Nanobody Recognition of a Muldoonvirus Glutaredoxin

The target is a glutaredoxin from Muldoonvirus, possibly one domain of a larger protein. Its site combines a largely hydrophobic patch of strand and loop residues, a serine-bearing loop and several arginines.

Target sequence: MIKVYGLPKRVENCYACKRTRQVLDALGVEYKYHEIYEMAGVISWKPGMRAVMQEARAVHGHSSVPLVYSGDTYVGGLRKLLEHLESLGYDTDI

The binder is a nanobody with this starting sequence: DVQLVESGGGLVQPGGSLRLSCAASESTFFTHDYAWYRQGPGEQRELVAVIYSNGAIVYADSVKGRFTISRDNAKNMVYLLMSNLRPEDTAVYYCNREDEPPWGQGTQVTVSS

This is the structural model for those sequences.
């Protein structure tokens, strides 16, 4: 199960977040997209998301969005996801 | 061992502009996300804007369209350009690696007629 942690979908300026969803949808790869913030007047962390993002920073040096896991295994961002999918036989040139 | 030093605050009239600066003293600046926060008198610190290492940006709704966060990886600087300032923007502004202690002293922005 691919898990994607990214900006709320209403945030239009995160190409990497949008492209990640587009590629996974097009390839038929099952995933969950976790929005890391609630944006209701102010920016606040959704429950558990602060811990997820801070752990990725501390353990993997990951300071970008999206953040991608395969099960409990760290994958990375968009570029690393594409590499991961290609290693599994998907054609990510779409 | 990162040190973040905020500057550029001051007193401005409503509708005015200021550019805040955040100087980072870390060699891996380009790999980190940075954020601006603010804290008004008696209020909790609130997240204003985030800029990620890949250039993705988020703004609080209260400042979207008025504030612009940016970074200069060559100079290890993060900026917050504040335009069309309102009295409710009055606060101490802090720069941080997204809610990570320790916090700097911040820079005071006061918007008053």
């Amino acid at each position: 199960m691919i898990k994607v942690y990214g900006l709320p979908k209403r945030v239009e300026n995160c190409y990497a977040c949008k492209r990640t969803r587009q590629v996974l949808d097009a390839l038929g790869v099952e995933y969950k997209y976790h929005e890391i913030y609630e944006m209701a007047g102010v920016i606040s962390w959704k429950p558990g998301m602060r811990a997820v993002m801070q752990e990725a920073r501390a353990v993997h040096g990951h300071s970008s969005v999206p953040l991608v896991y395969s099960g409990d295994t760290y994958v990375g961002g968009l570029r690393k996801l594409l590499e991961h999918l290609e290693s599994l036989g998907y054609d990510t040139d779409i | 061992d990162v040190q973040l030093v905020e500057s550029g605050g001051g007193l401005v009239q409503p509708g005015g502009s200021l550019r805040l600066s955040c100087a980072a003293s870390e060699s891996t600046f380009f790999t980190h996300d940075y954020a601006w926060y603010r804290q008004g008198p008696g209020e909790q610190r609130e997240l204003v804007a985030v800029i990620y290492s890949n250039g993705a940006i988020v703004y609080a709704d209260s400042v979207k369209g008025r504030f612009t966060i940016s970074r200069d990886n060559a100079k290890n600087m993060v900026y917050l350009l504040m335009s069309n300032l309102r009295p409710e923007d009055t606060a101490v502004y802090y720069c941080n690696r997204e809610d990570e202690p320790p916090w700097g002293q911040g820079t005071q922005v006061t918007v008053s007629s």

Numbering runs sequentially along each chain and follows no antibody scheme. All structures and binding effects described here come from computation, and none has been measured. Every substitution is in the binder, and each design is built on and compared with the baseline, the best design up to that point.

The first design pairs Y52F in CDR2 with D99Y in CDR3, and it is predicted to bind worse. F52 stays against target L7 and V65 but cannot make the tyrosine's hydrogen bond to target Y37. Y99 reaches target W45, M53 and Q54, giving up the aspartate's salt bridge to R50, and binder D33 loses its bridge to target R57. The lost charge pairs may explain the decline, though the two substitutions are not separated here.

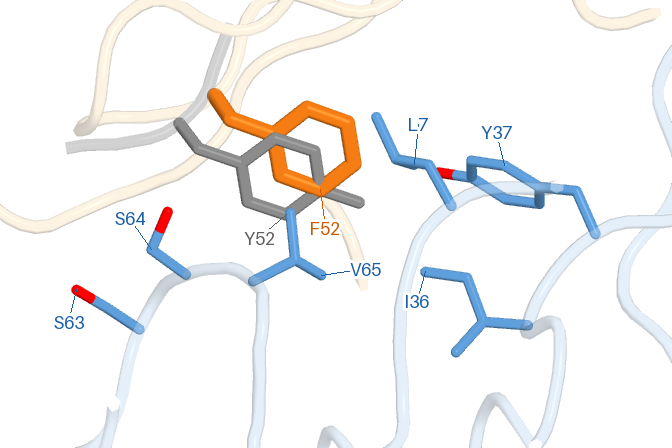
Y52F among target L7, I36, Y37, S64 and V65, with the old side chain in gray, the new one in orange and target residues in blue. In every panel, a dashed line is a polar contact in that particular model; the text goes by what most predictions agree on, which may be fewer bonds.

With V58I in CDR2, predicted affinity decreases sharply. V58 nestles among target L7, Y37, M39 and I43, whereas the isoleucine variant cannot be placed reliably. One extra methylene preserves the hydrophobic character, so the likely problem is a tight steric fit.

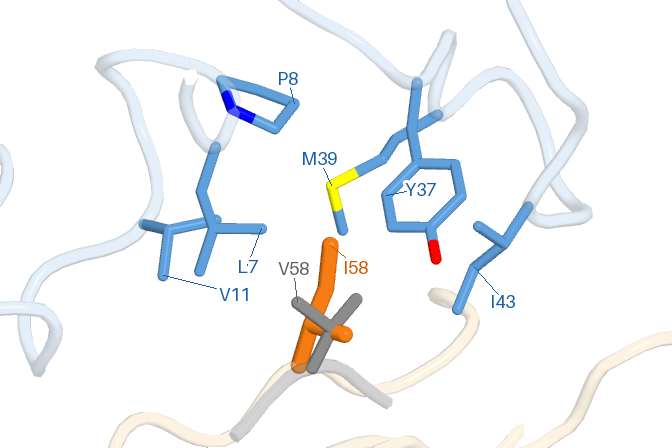
V58I with target L7, Y37, M39 and I43.

T31V, in CDR1, is disfavored by the calculation. T31 hydrogen-bonds to target S63 through its backbone, and with valine the binding mode becomes uncertain. Valine has the same backbone and nearly the same shape, so the contacts leave this result unexplained.

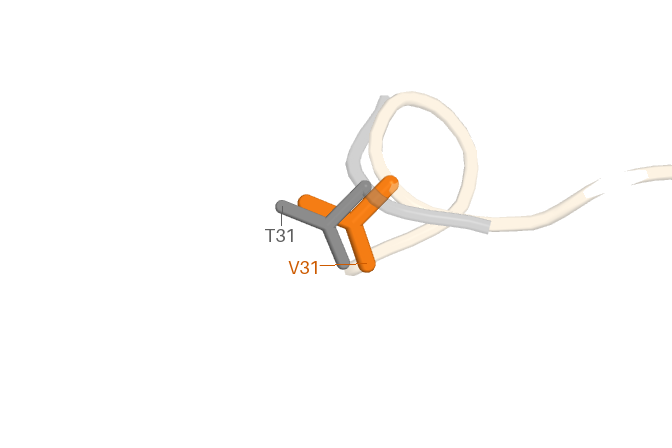
T31V, with no target residue near enough to be drawn.

Computed binding goes down steeply with N54I in CDR2. N54 lies against target S64 and hydrogen-bonds to the backbone of V65. Isoleucine gives no dependable model of the complex, plausibly because its branched, nonpolar side chain cannot satisfy that backbone group.

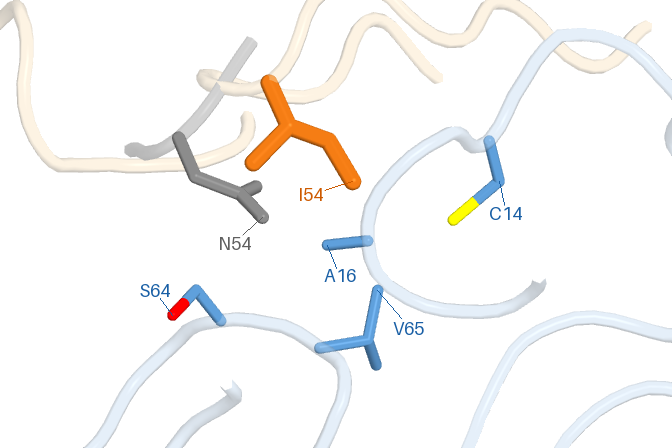
N54I near target C14, A16, S64 and V65.

The combination of T31M and V58Y is predicted to bind much worse, and its position on the target is unresolved. An aromatic ring could crowd the hydrophobic patch that holds V58, but methionine beside the target's S63 loop may also contribute.

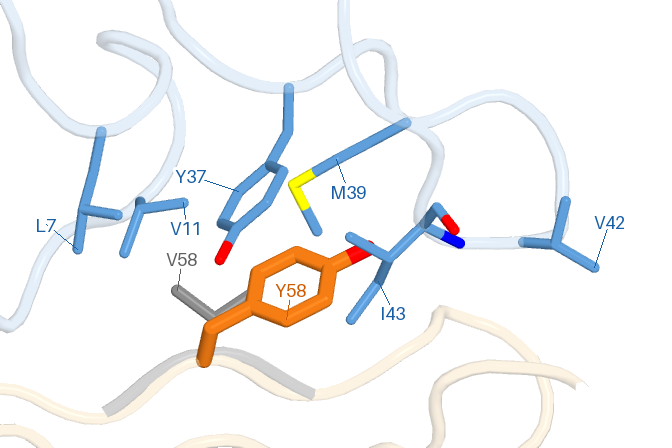
V58Y laid onto the baseline pose, with target L7, Y37, M39 and I43.

N54F together with V58A is strongly disfavored by the calculation, again without a trustworthy structure. Phenylalanine lacks the amide that engages the target V65 backbone, and alanine would fill less of the patch around target M39 and I43. Either change could account for the loss.

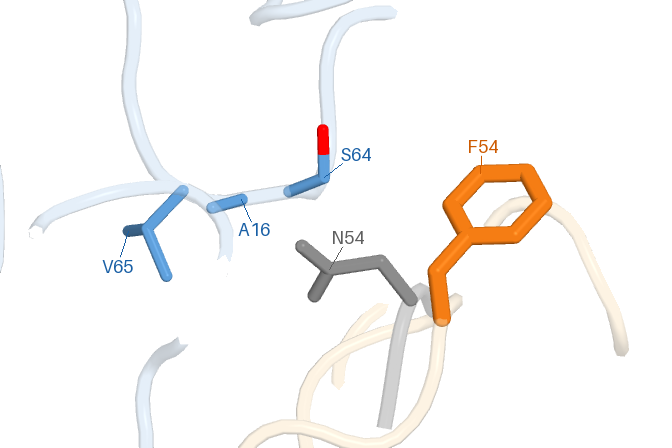
N54F laid onto the baseline pose, with target A16, S64 and V65.

For T31G, predicted affinity increases, and this design becomes the baseline. G31 only grazes target S63, where threonine made a backbone hydrogen bond, but binder D33 now rests against that serine. Removing the side chain may give CDR1 the room or flexibility to settle against the target loop.

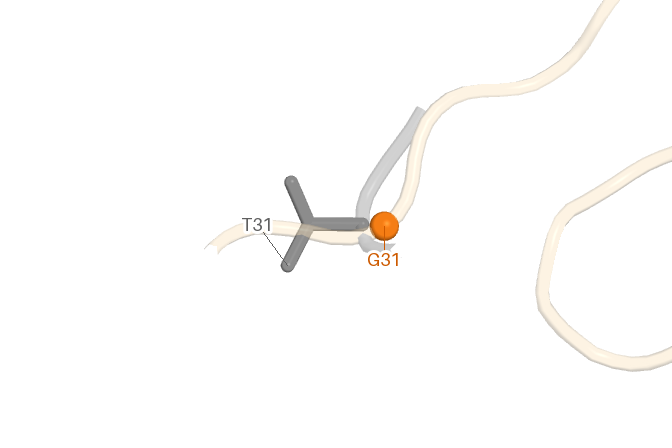
T31G, shown without target residues because none is close enough.

N54R is predicted to bind far worse. The asparagine's contacts with target S64 and V65 give way to an uncertain binding mode. Arginine can donate hydrogen bonds, so polarity alone appears insufficient here, and its length and charge probably suit the space poorly.

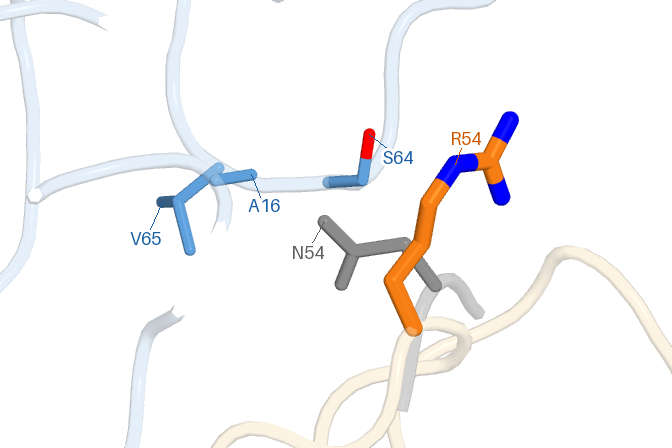
N54R beside target A16, S64 and V65.

Y59T, in CDR2, leaves computed binding essentially unchanged, and the baseline retains tyrosine. Both residues only brush target M39 and I43, consistent with a peripheral position. Binder D33 loses contact with target S63, and framework L47 with target Y37, at little apparent net cost.

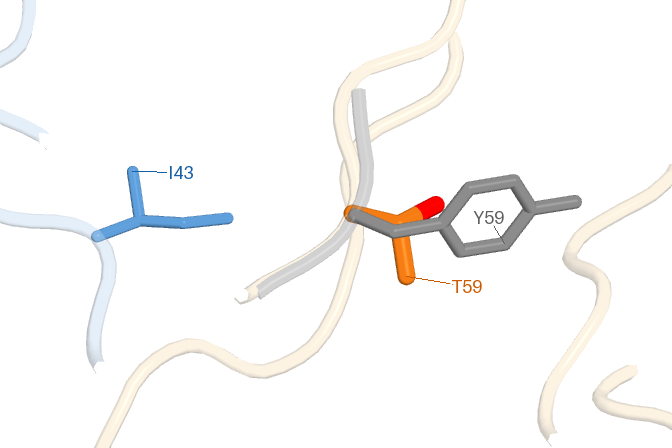
Y59T next to target I43.

With Y52G, computed binding goes down sharply. The tyrosine spans target L7, S64 and V65 and hydrogen-bonds to target Y37, while the glycine variant finds no well-defined position. Deleting the ring probably leaves a cavity at the center of the interface.

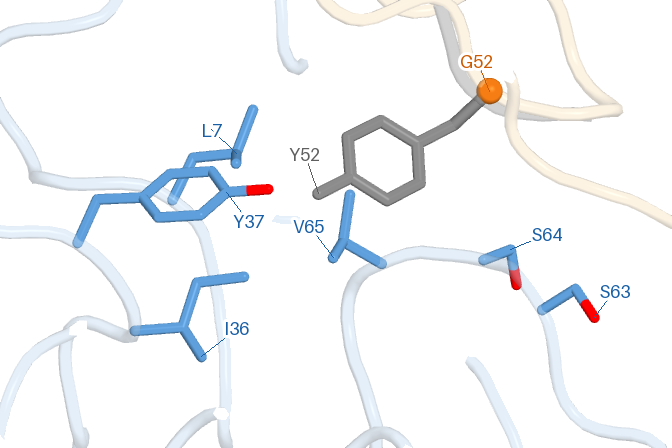
Y52G laid onto the baseline pose, with target L7, I36, Y37, S64 and V65.

D33N in CDR1, combined with Y52F, is favored by the calculation, and both substitutions enter the baseline. N33 trades the salt bridge with target R57 for a hydrogen bond to the S63 backbone, while binder H32 picks up a hydrogen bond to R57. F52 loses the hydroxyl's bond to target Y37 but now lies against that residue and I36, as well as L7, S64 and V65. This comparison alone cannot apportion the gain.

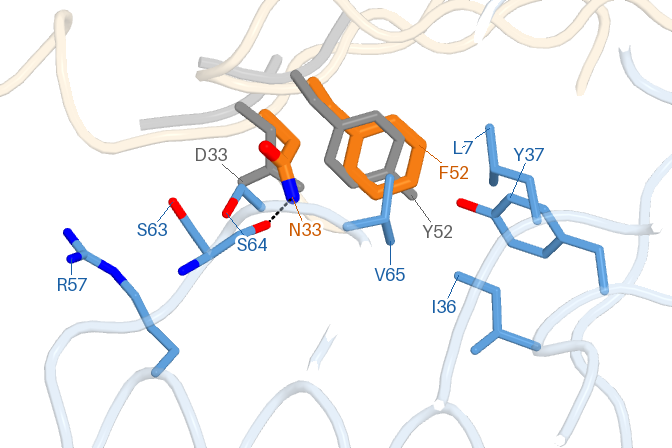
Y52F and D33N with target L7, I36, Y37, R57, S63, S64 and V65.

The reversion F52Y is predicted to bind worse. Tyrosine recovers its hydrogen bond to target Y37 but loses contact with I36, and binder H32 no longer bonds to target R57. Phenylalanine is therefore preferred in this background, probably because snug nonpolar packing is worth more than a hydrogen bond from a hydroxyl that must shed its water. By inference, D99Y is the likelier liability in the first design.

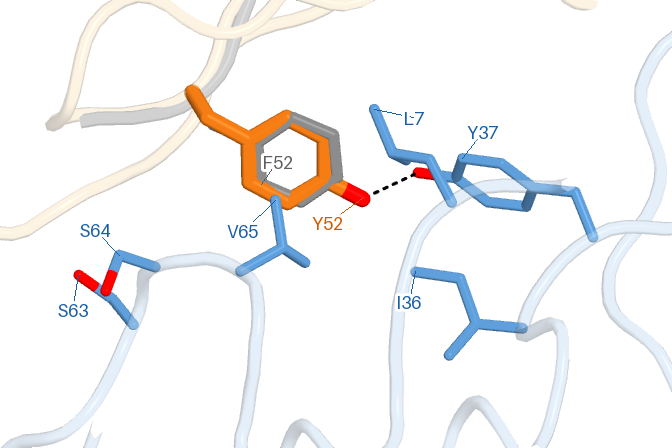
F52Y among target L7, I36, Y37, S64 and V65.

Computed binding goes up with N33I, which is carried forward. Isoleucine keeps the contact with target S63 without the asparagine's hydrogen bond, and binder S53 now leans on S63 and hydrogen-bonds to its backbone. Binder A56 loses touch with target C14, and I57 loses a backbone-to-backbone bond with target N13. The nonpolar side chain may help seat CDR2 against the serine loop, with S53 taking over the polar role.

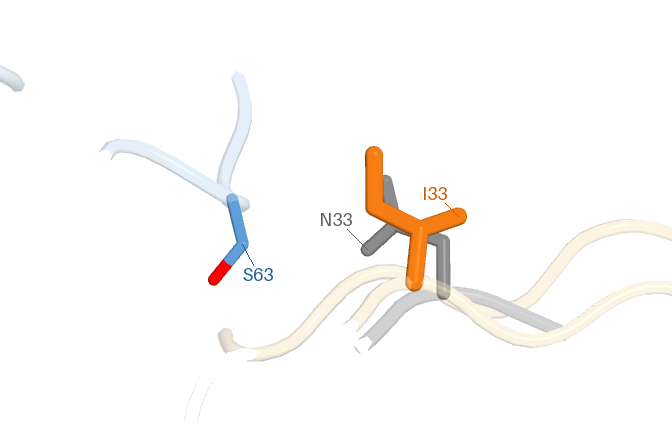
N33I beside target S63.

When G31S is combined with V50G in CDR2, predicted affinity decreases greatly. G31, which in this baseline bonds through its backbone to target S63, and V50, which skims target Y37, are replaced by residues with no persistent target contact. The nanobody shifts: I33 and S53 lose interactions with target S63, while the binder's own Y37 meets target V42 and I43. Added bulk at 31 or lost support at 50 could be responsible.

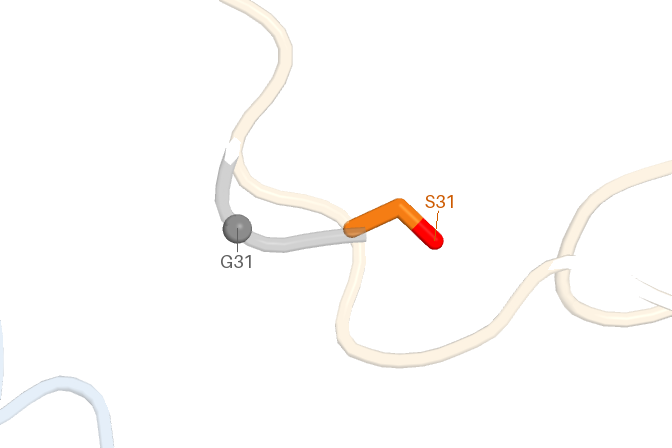
G31S with the previous binder laid onto the new pose, and no target residue near enough to be drawn.

The design carrying H32V in CDR1 and E98M in CDR3 is predicted to bind much worse. H32 lightly contacts target R57 and S63, and valine retains only the latter. M98 touches target W45 and M53 but lacks the glutamate's hydrogen bond to target Y37, and binder D99 loses its backbone bond to target R50. Removing polar groups near an arginine-bearing helix is a plausible cause, although neither substitution is tested alone.

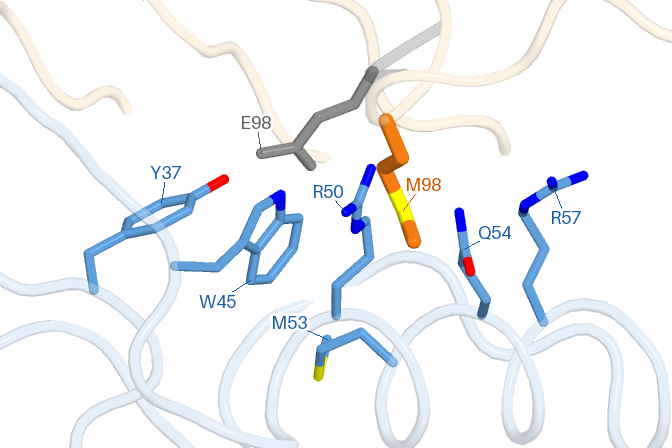
E98M with target Y37, W45, R50, M53 and R57.

N54Y is heavily disfavored by the calculation and yields no credible binding mode. Like the other replacements at this position, tyrosine probably cannot reproduce the way a compact amide fits against target S64 while bonding to the V65 backbone.

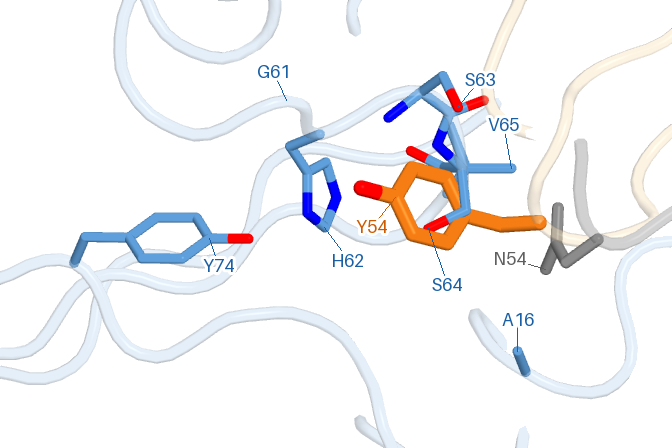
N54Y laid onto the baseline pose, with target A16, H62, S63, S64 and V65.

Predicted affinity decreases with I57G in CDR2. The backbone hydrogen bond to target N13 survives, and framework D61 gains contacts with target G41. However, binder A60 leaves target I43, E98 no longer lies against target Y37, and D99 loses its backbone bond to target R50. These distant changes suggest that the isoleucine helps maintain the binder's shape or orientation.

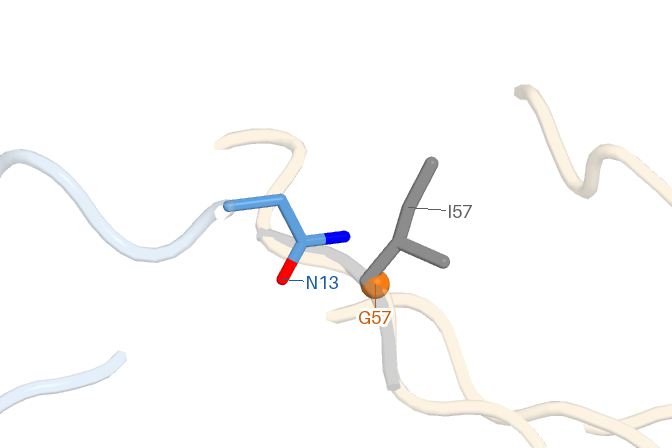
I57G next to target N13.

The best design overall is the baseline established by N33I. It differs from the start by T31G, D33I and Y52F, has a confidently modelled interface, and is predicted to bind far better than the starting nanobody.

Final sequence: DVQLVESGGGLVQPGGSLRLSCAASESTFFGHIYAWYRQGPGEQRELVAVIFSNGAIVYADSVKGRFTISRDNAKNMVYLLMSNLRPEDTAVYYCNREDEPPWGQGTQVTVSS

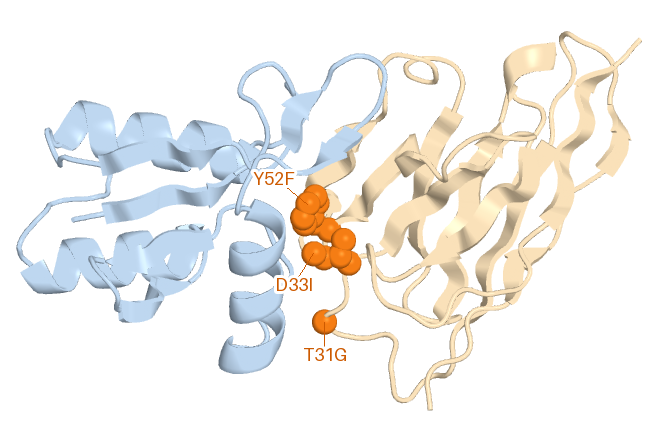
The final complex, with the target in pale blue, the binder in pale orange and the side chains that differ from the start as orange spheres.

The predictions favor a closely fitted hydrophobic center. Binder position 52 needs an aromatic ring, preferably phenylalanine, against target L7, I36, Y37, S64 and V65. Position 58 favors valine against target Y37, M39 and I43, with framework L47 and A60 also covering I43. At the target's S63–V65 loop, the preferred binder residues are glycine at 31, nonpolar isoleucine at 33, and the small polar S53 and N54, which bond to the target backbone.

Around this center, the favored design keeps I57, whose backbone bonds to target N13, and a set of acidic residues: D61 pairs with target R10, D99 with R50, and E98 bonds to target Y37, although their individual contributions are not isolated. Position 59 tolerates threonine, and the starting salt bridge to target R57 is dispensable. The calculations argue against larger side chains at 54 or 58, glycine at 52 or 57, and valine at 31, and they counsel caution in exchanging the CDR3 acids for hydrophobic residues.